A binder at this site on a sordariomycete saccharopine dehydrogenase faces a mixed chemical problem: a surface built mostly from loops, where arginines and lysines lie among acidic side chains, exposed backbone and hydrophobic patches. All structures and binding effects described here are computed estimates, not yet tested by experiment.

Target sequence: MAPTVLHLRSETKHLEHRSALTPATTAELIKAGYIVNVERSPERIFDDEEFEKAGATLVPEHSWVDAPKEHIIVGLKELEEKDFPLKHVHVQFAHCYKHQAGWENVLARFPRGGGTLLDLEFLVDEHGRRVAAFGFHAGFAGAALALEVWAWQLNHSEPFPGVESYPNEDALIADVQKAVKEGVAKAGRLPRVIVIGARGRCGSGAVSALQKAGIPDENILDWDMAETAKGGPFKEITDSDIFVNCIYLTSKIPNFVNKESLQVPDRQLSVVCDVSADTTSPFTPVPIYTVATTFDKPTVPVDGLASGPPLSVISIDHLPSLLPREASEAFSHDLLPSLLTLNDWQNSPVWARAKKLFDEKVATLPESALQK

Starting 73-residue minibinder: MRPYSDLPRDERRDALDLLYDQAEELGDPLLMAAYKRYADRFENGDDDFDFDDYSFLAYDNDDGRLGVVVWRN

Computed backbone of the complex, before any changes:
Amino acid sequence: MAPTVLHLRSETKHLEHRSALTPATTAELIKAGYIVNVERSPERIFDDEEFEKAGATLVPEHSWVDAPKEHIIVGLKELEEKDFPLKHVHVQFAHCYKHQAGWENVLARFPRGGGTLLDLEFLVDEHGRRVAAFGFHAGFAGAALALEVWAWQLNHSEPFPGVESYPNEDALIADVQKAVKEGVAKAGRLPRVIVIGARGRCGSGAVSALQKAGIPDENILDWDMAETAKGGPFKEITDSDIFVNCIYLTSKIPNFVNKESLQVPDRQLSVVCDVSADTTSPFTPVPIYTVATTFDKPTVPVDGLASGPPLSVISIDHLPSLLPREASEAFSHDLLPSLLTLNDWQNSPVWARAKKLFDEKVATLPESALQK
Amino acid sequence: MRPYSDLPRDERRDALDLLYDQAEELGDPLLMAAYKRYADRFENGDDDFDFDDYSFLAYDNDDGRLGVVVWRN
């Protein structure tokens, strides 16, 4: 039988340096008998040469459009907003299954072209758990960036400047350790950090970054359900220098912090990192900001506070892209057992579940979306 | 708020019904998968694997009715 061809496309989303395949997982796929075509990409954190050394064939950027229909198109994030029908099997995040703005147009492109979406967000094992996610690195990057912002605000009056993706964790942690030293020199003490969701994937990443940055365990308040059971708002948040939120909620509960609770005269809090930021959700436990931030403008101020330090919010919804190499390596490694079954994806349980979900969501499309 | 596992059995059944309704209303396949895991535990009495991505909580509304929330990280 002819080998299965995987086509790794370049990402078109602005500043997306992550990849669903890495040189390491590409090597494993080739060892298993796959052909892997890799689009050249100046934005991807892995050099094109690393993929070629792993045994991939380099192809022109954007060549997936013209690839034979039997090739499986592997990407990470959404395709460009275009109208042409999609004829391939696509493996990617598409953000079209939860009634996001424009979801009908995104989803309908697949059935109009006879294509299939195998959405990575909803790729689950036999227990209904996601096979791969970015949660650890979201928390890691969020806490690391929060420390840099904390130190910046002690030493500067202007907003924290933009930040670029780091080549690796060592480079990020070196910068964070330098920032922490400068912050301690100004403040006369190490920061206190409260992490809510501390024992989950995101929170464990946040705690790891704090520890690697030299924050002692006694300065890290690891909170989860037991600590939050009494209901917010929590004085422990305003008593800390930094609050990292790793909790996304499916219904309203008492806020962890809000504009009213921030008015206490002895507030120490100067940075909130909402790792779970989703400005479309009505359920945020941290309703102190209304916009998402980006790596080129990482913070938004909380205005109208009568006393205490300036308060900044980090609400970047793509934090793992700060460490694109390590985030990609962990994600792709976790995805690899599933990727190895793509040659028989219609019979593979993990991909069959993804296909079933795709069919169910397509069935909810209005006829007008399909008629194009 | 109380973890689902701390609820009396009759309240756990009520909480599961609310979780199903919430998953259906939100159209969230991952939340529906979480419902199915909790429902299976309720029927079988076994916890052979802990959920590290989701925690299921119950609370009392102002009017005394049970509410539920899933804590995702």
């Amino acid at each position: 039988m002819a080998p299965t061809v995987l086509h790794l496309r370049s990402e078109t989303k602005h500043l997306e340096h992550r990849s669903a395949l890495t040189p390491a997982t590409t090597a494993e796929l080739i060892k298993a008998g796959y052909i892997v075509n890799v689009e050249r990409s100046p934005e991807r954190i892995f050099d094109d040469e690393e993929f070629e050394k792993a045994g991939a064939t380099l192809v022109p950027e954007h060549s997936w459009v013209d690839a034979p229909k039997e090739h499986i198109i592997v990407g990470l994030k959404e395709l460009e907003e275009k109208d042409f029908p999609l004829k391939h099997v696509h493996v990617q995040f598409a953000h079209c299954y939860k009634h996001q703005a424009g979801w009908e147009n995104v989803l309908a492109r697949f059935p109009r072209g006879g294509g299939t979406l195998l959405d990575l967000e909803f790729l689950v094992d036999e227990h209904g758990r996601r096979v791969a996610a970015f949660g650890f690195h979201a928390g890691f990057a969020g806490a690391a960036l929060a420390l840099e912002v904390w130190a910046w605000q002690l030493n500067h009056s202007e907003p924290f400047p933009g930040v670029e993706s780091y080549p690796n964790e060592d480079a990020l942690i070196a910068d964070v350790q330098k920032a922490v030293k400068e912050g301690v020199a100004k403040a006369g003490r190490l920061p206190r950090v409260i992490v809510i969701g501390a024992r989950g994937r995101c929170g464990s990443g946040a705690v790891s970054a704090l520890q690697k940055a030299g924050i002692p365990d006694e300065n890290i308040l690891d909170w989860d359900m037991a600590e939050t059971a009494k209901g917010g708002p929590f004085k422990e948040i305003t008593d800390s220098d930094i609050f990292v939120n790793c909790i996304y909620l499916t219904s309203k509960i008492p806020n962890f912090v809000n504009k009213e609770s921030l008015q206490v005269p002895d507030r120490q809090l100067s940075v909130v990192c909402d790792v779970s930021a989703d400005t479309t959700s009505p359920f945020t436990p941290v309703p102190i900001y209304t916009v998402a931030t980006t790596f080129d403008k990482p913070t938004v101020p909380v205005d109208g506070l009568a006393s205490g330090p300036p308060l900044s919010v980090i609400s970047i919804d793509h934090l793992p892209s700060l460490l694109p190499r390590e985030a990609s390596e962990a994600f792709s490694h976790d995805l690899l057992p599933s990727l190895l079954t793509l040659n028989d994806w219609q019979n593979s349980p993990v991909w069959a579940r993804a296909k079933k979900l795709f069919d169910e969501k397509v069935a909810t499309l209005p006829e007008s979306a399909l008629q194009k | 708020m109380r973890p689902y596992s701390d609820l009396p059995r009759d309240e756990r059944r009520d909480a599961l019904d609310l979780l199903y309704d919430q998953a259906e209303e939100l159209g969230d396949p991952l939340l529906m998968a979480a419902y199915k895991r909790y429902a299976d535990r309720f029927e079988n009495g076994d916890d052979d694997f802990d959920f590290d991505d989701y925690s299921f909580l119950a609370y009392d509304n102002d009017d005394g009715r049970l509410g539920v929330v899933v804590w995702r990280n």

Each round makes two swaps in the binder and compares the result with the reference, the best design so far. Swaps carry forward only when the reference changes.

Round 1 combines p.Val69Thr and p.Asn73Thr. Val69 rests against target Leu249, Ser251 and Ile253, while the terminal Asn73 contacts target Gly200, Cys246 and Ile247 and hydrogen-bonds to the Arg201 backbone. The variant underperforms in silico. Thr69 gains hydrogen bonds to Ser251 but leaves Leu249, and Thr73 only grazes its surroundings, so the new polar contacts probably fail to repay the lost ones.

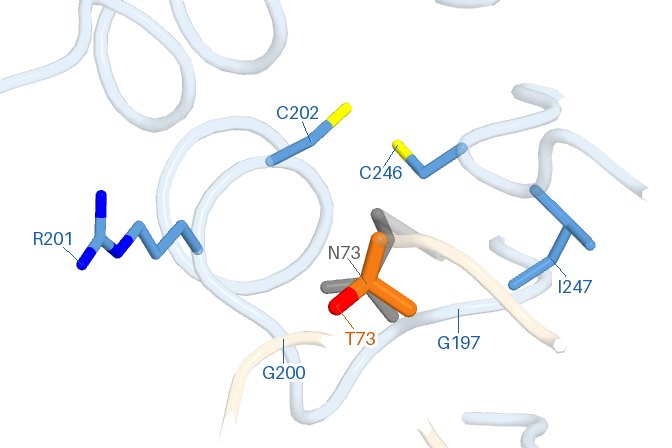
The p.Asn73Thr swap near target Gly200, Arg201, Cys246 and Ile247, with the old side chain gray, the new one orange and target residues blue. Here and below, any dashes link polar atoms that lie close in one sampled model; the text follows the consensus of the predictions, so the two can differ.

Round 2 pairs p.Ser55Gly, at a strand position touching target Met225, with p.Asn73Arg, which replaces the same terminal asparagine. This design outperforms the start by a wide margin in silico and becomes the reference. Gly55 hardly reaches Met225, whereas Arg73 lies against target Gly200 and forms a salt bridge with Asp224. That charge pairing is the likeliest explanation, although neither swap is tested alone.

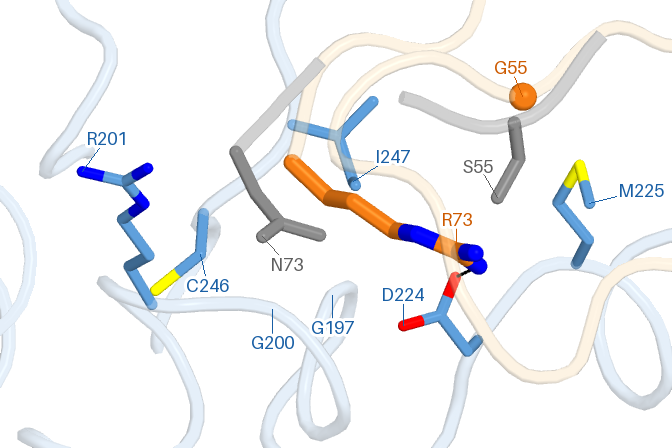
Swaps p.Asn73Arg and p.Ser55Gly with target Gly200, Asp224 and Met225.

In round 3, p.Leu19Ala and p.Phe49Tyr alter a first-helix residue and a loop residue, neither in lasting contact with the target. The pair underperforms in silico. The replacements also stay clear of the target, and binder Trp71 loses its packing against target Asp224. The contacts explain little here; an effect on the binder's own fold is possible.

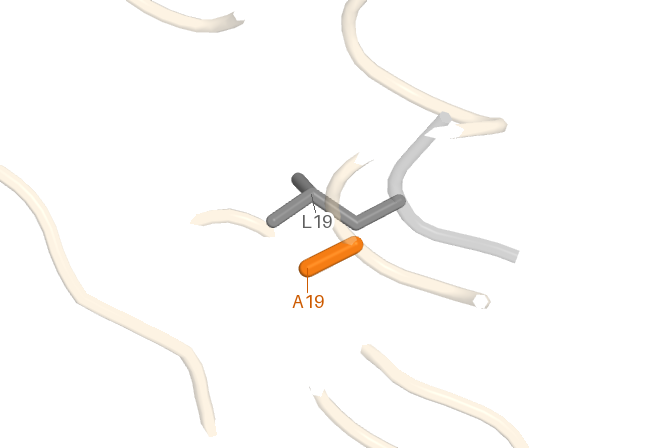
The p.Leu19Ala swap, with no target residue close enough to draw.

Round 4 introduces p.Arg72Tyr and p.Arg73Asn. Arg72 pairs its backbone with target Tyr248 and sits near the like-charged Lys98; Arg73 holds the bridge to target Asp224. In silico, the variant underperforms severely. Tyr72 keeps the backbone pairing, but Asn73 offers Asp224 only a hydrogen bond, and binder Asp52 loses its salt bridge to target Arg129. This supports a role for the charge at position 73 without isolating it.

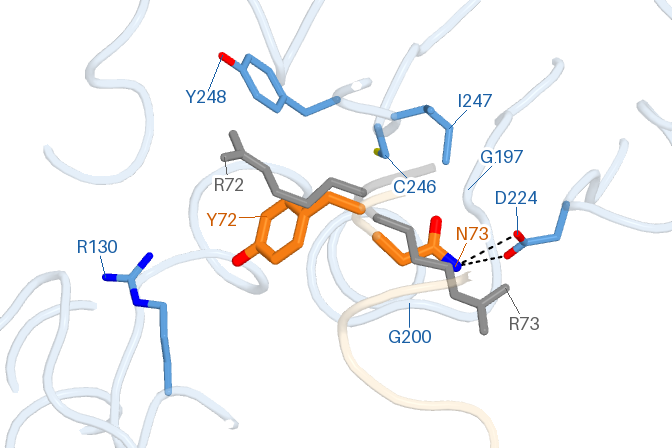
Swaps p.Arg73Asn and p.Arg72Tyr with target Gly200, Asp224 and Tyr248.

Round 5 tests p.Gly27Pro and p.Arg37His. Gly27 skims target Lys361. Arg37, in the second helix, hydrogen-bonds to the backbone of target His127 and Gly128, despite lying near the positive Arg129. The design underperforms in silico. Pro27 remains peripheral, and His37 still touches His127 but bonds to the target Glu126 backbone instead. The shorter side chain probably cannot reproduce arginine's hold on this loop.

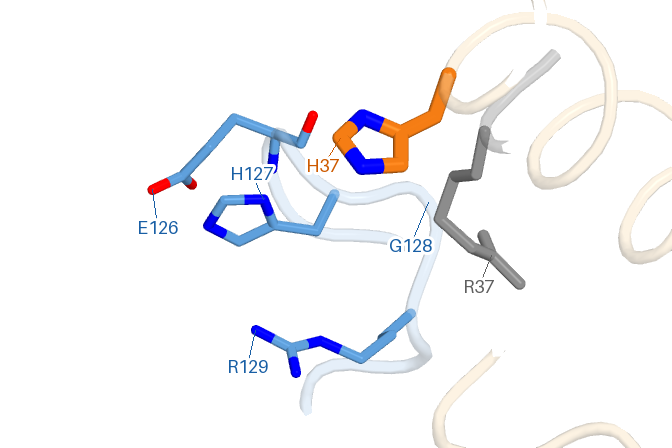
The p.Arg37His swap beside target Glu126, His127, Gly128 and Arg129.

The swaps in round 6 are p.Asp53Met, at a residue salt-bridged to target Arg201, and p.Phe56Trp, at one marginally touching target Met225. The variant underperforms heavily in silico. Modeling yields no reliable placement, so new contacts cannot be described. Removing the carboxylate and adding bulk to the strand are both plausible causes.

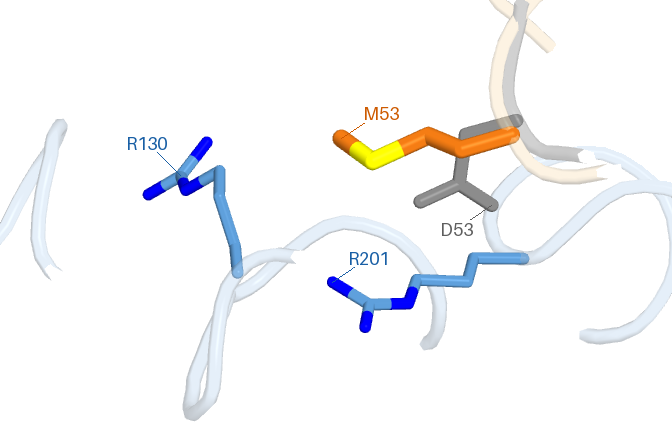
The p.Asp53Met swap with target Arg130 and Arg201.

Round 7 applies p.Arg37Pro to the arginine bound to the target His127 loop and p.Val68Thr to a residue that just brushes target Ser251. The result underperforms greatly in silico. Thr68 stays marginal, while Pro37 touches His127 without hydrogen bonding. Proline may also distort the helix, consistent with binder Ala33 leaving target Gly128.

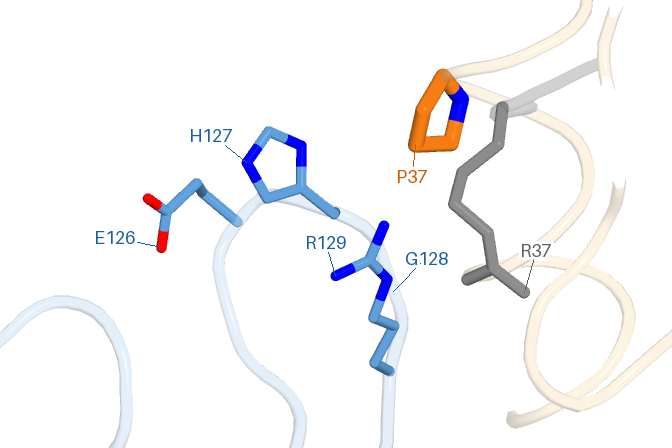
The p.Arg37Pro swap against the target loop from Glu126 to Arg129.

In round 8, p.Ala33His replaces a small residue resting on target Gly128, and p.Arg37Thr replaces the neighboring loop-bound arginine. Together they underperform in silico. His33 reaches target Val124 and bonds to the Asp125 backbone, while Thr37 merely leans on His127 and Gly128. The added contacts apparently do not make up for arginine's hydrogen bonds.

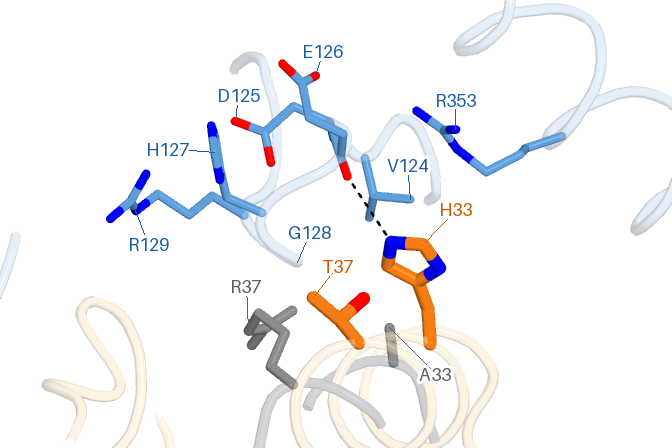
Swaps p.Arg37Thr and p.Ala33His with target Val124, Asp125, His127 and Gly128.

Round 9 couples p.Arg37His, at the same loop contact, with p.Val70Phe, at a strand residue lying against target Thr250. This combination underperforms in silico. Phe70 makes backbone hydrogen bonds with Thr250 but loses the packing, and His37 retains only its contact with target His127. A looser hold on the loop is again a likely contributor.

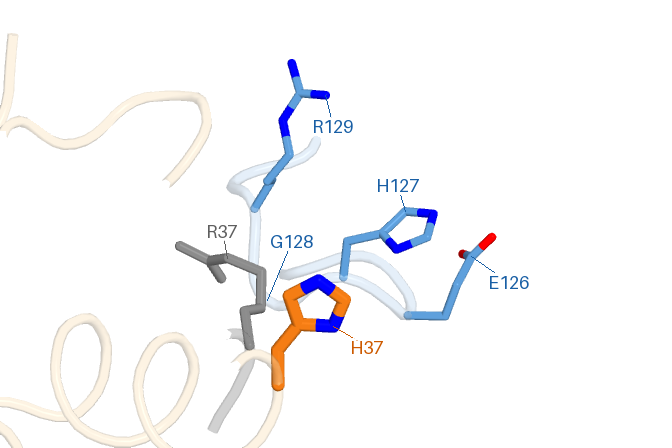
The p.Arg37His swap with target His127, Gly128 and Arg129.

Round 10 makes p.Gly55Tyr, at the fringe of target Met225, and p.Val70Leu, against target Thr250. In silico the design underperforms the reference. Tyr55 now covers Met225, and Leu70 both touches Thr250 and bonds to it through the backbone. These local gains do not explain the result, though binder Leu26 and Ala33 lose their contacts, suggesting that the added bulk shifts the binder.

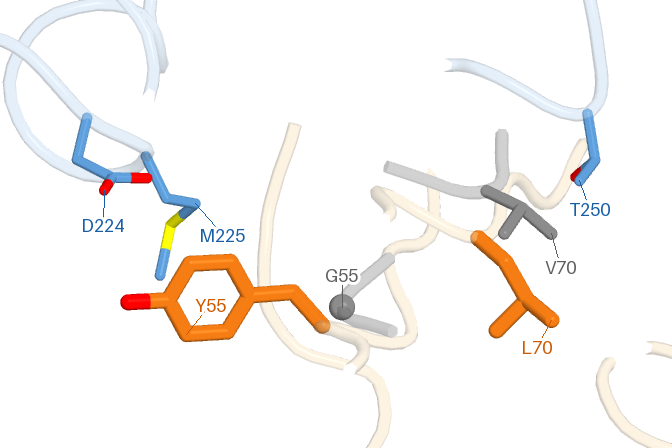
Swaps p.Val70Leu and p.Gly55Tyr with target Asp224, Met225 and Thr250.

Round 11 joins p.Asp28Glu and p.Asp52Tyr. Asp28 scarcely meets target Lys98, whereas Asp52 forms a salt bridge with target Arg129. The variant underperforms by a large margin in silico. Glu28 gains a bridge to Lys98, but Tyr52 lies against His127 and Arg129 without a countercharge, and binder Arg37 loses its bond to the His127 backbone. Asp52 may be what lets Arg37 bind so close to another arginine.

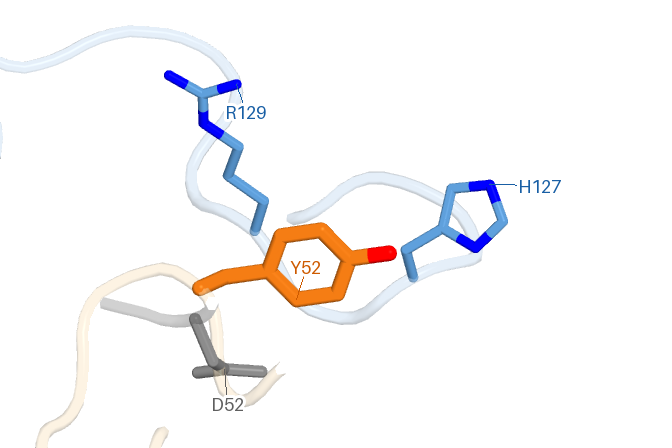
The p.Asp52Tyr swap with target His127 and Arg129.

For round 12, p.Leu26Glu and p.Phe51Tyr change residues touching target Thr250 and Gly200, respectively. The design roughly matches the reference in silico and is not retained. Glu26 largely withdraws from Thr250, and Tyr51 moves to target Arg199. Either these contacts matter little or the effects cancel.

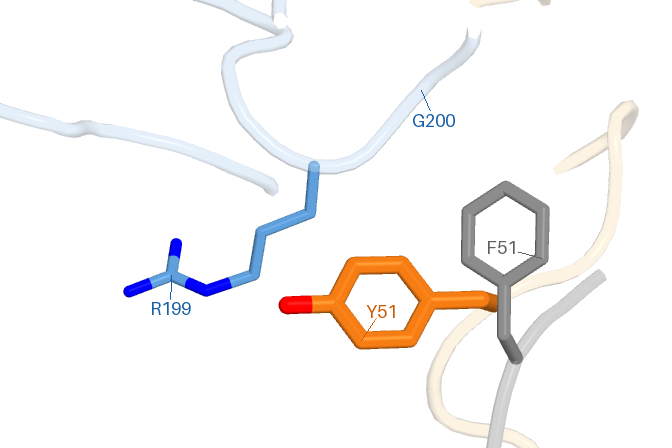
The p.Phe51Tyr swap with target Arg199 and Gly200.

Round 13 combines p.Pro29Met, where proline sits against target Phe122 and Leu357, with p.Arg37Glu at the target His127 loop. The pair underperforms sharply in silico. Met29 keeps both contacts and adds target Lys361. Glu37 hydrogen-bonds to His127, but a carboxylate cannot donate to backbone carbonyls as arginine can. That loss may outweigh relief of the repulsion from target Arg129, though removing the proline could also affect the helix.

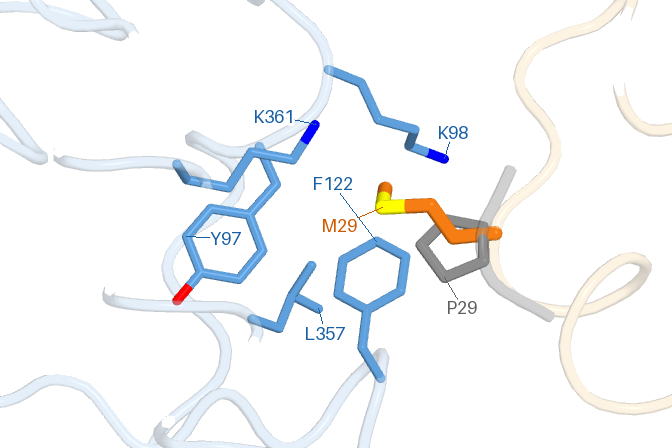
The p.Pro29Met swap with target Phe122, Leu357 and Lys361.

Round 14 brings p.Trp71Tyr and p.Arg72Glu. Trp71 fills a pocket lined by target Ile196, Met225, Thr228, Ile247 and Phe256 and hydrogen-bonds to Asp224; Arg72 pairs with the target Tyr248 backbone near Lys98. The variant outperforms the reference in silico and replaces it. Tyr71 contacts Met225, Ile247 and Leu249 and hydrogen-bonds to Thr228, while Glu72 keeps the backbone pairing without the like-charge clash. Either could account for the gain. Tyr72 also removed that clash in round 4, but there Arg73 was lost as well.

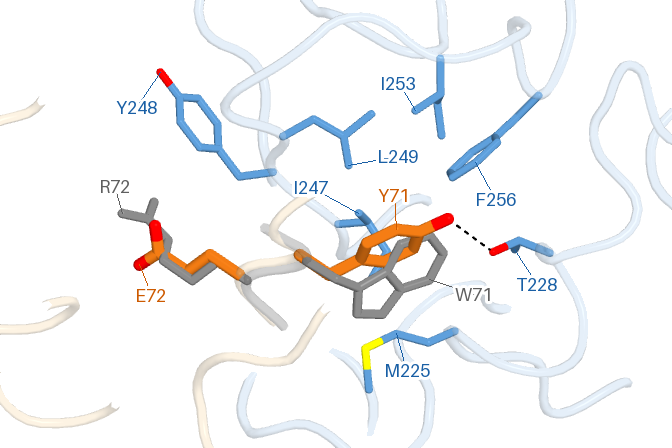
Swaps p.Trp71Tyr and p.Arg72Glu with target Met225, Thr228, Ile247, Tyr248 and Leu249.

In round 15, p.Leu30Tyr changes a helix residue set against target Phe122 and Arg130, and p.Val69Tyr a strand residue against target Ile253. The design underperforms the new reference drastically in silico. Its position on the target is too uncertain to assign contacts. One or both tyrosines may be too large or too polar for these sites.

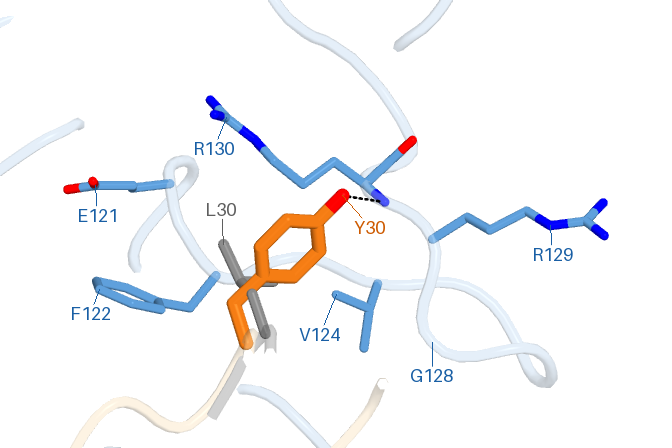
The p.Leu30Tyr swap with target Phe122, Val124 and Arg130.

Round 16 tests p.Pro3Leu, at a contact with target Ala229, and p.Leu30Phe, again facing target Phe122 and Arg130. In silico, the variant is about level with the reference, which stays. Leu3 shifts to target Met225 and Ala226, and Phe30 adds target Val124, while binder Pro29 and Arg37 give up some contacts. A ring thus appears to fit at position 30, pointing to the hydroxyl or to Tyr69 as the problem in round 15.

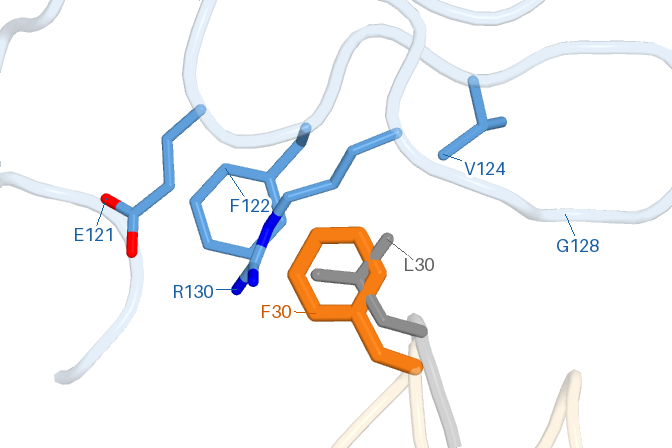
The p.Leu30Phe swap with target Phe122, Val124 and Arg130.

The best design overall comes from round 14 and carries p.Ser55Gly, p.Trp71Tyr, p.Arg72Glu and p.Asn73Arg. It far outperforms the start in silico, with a confidently predicted interface.

Final sequence: MRPYSDLPRDERRDALDLLYDQAEELGDPLLMAAYKRYADRFENGDDDFDFDDYGFLAYDNDDGRLGVVVYER

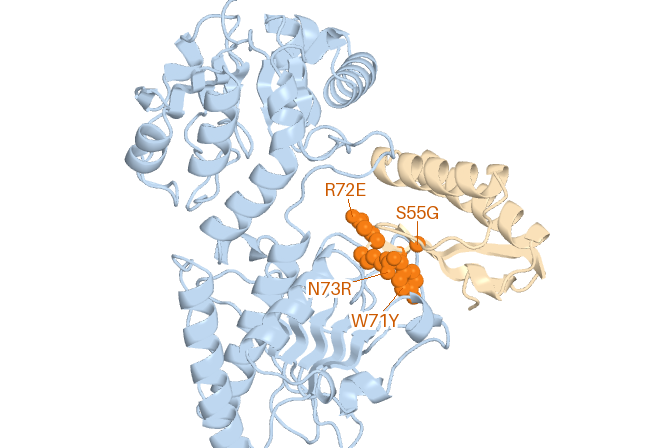
The whole final complex, with the target pale blue, the binder pale orange and side chains that differ from the start as orange spheres.

With the caveat that every swap was tested in a pair, the predictions favor a binder anchored by its C-terminal end. That means arginine at position 73 for target Asp224, an aromatic residue at 71 against target Met225 and Ile247, and backbone pairing from 72 to target Tyr248, with Tyr71 and Glu72 the best combination tried. They also favor Arg37 bonded to the target His127 and Gly128 backbone, aspartates at 52 and 53 opposite target Arg129 and Arg201, a nonpolar residue at 30 against target Phe122, and valine at 69 against target Ile253. The changes to avoid, by the same predictions, are replacing Arg37 or Arg73, trading those aspartates for uncharged side chains, and adding bulk at positions 55, 56, 69 or 70.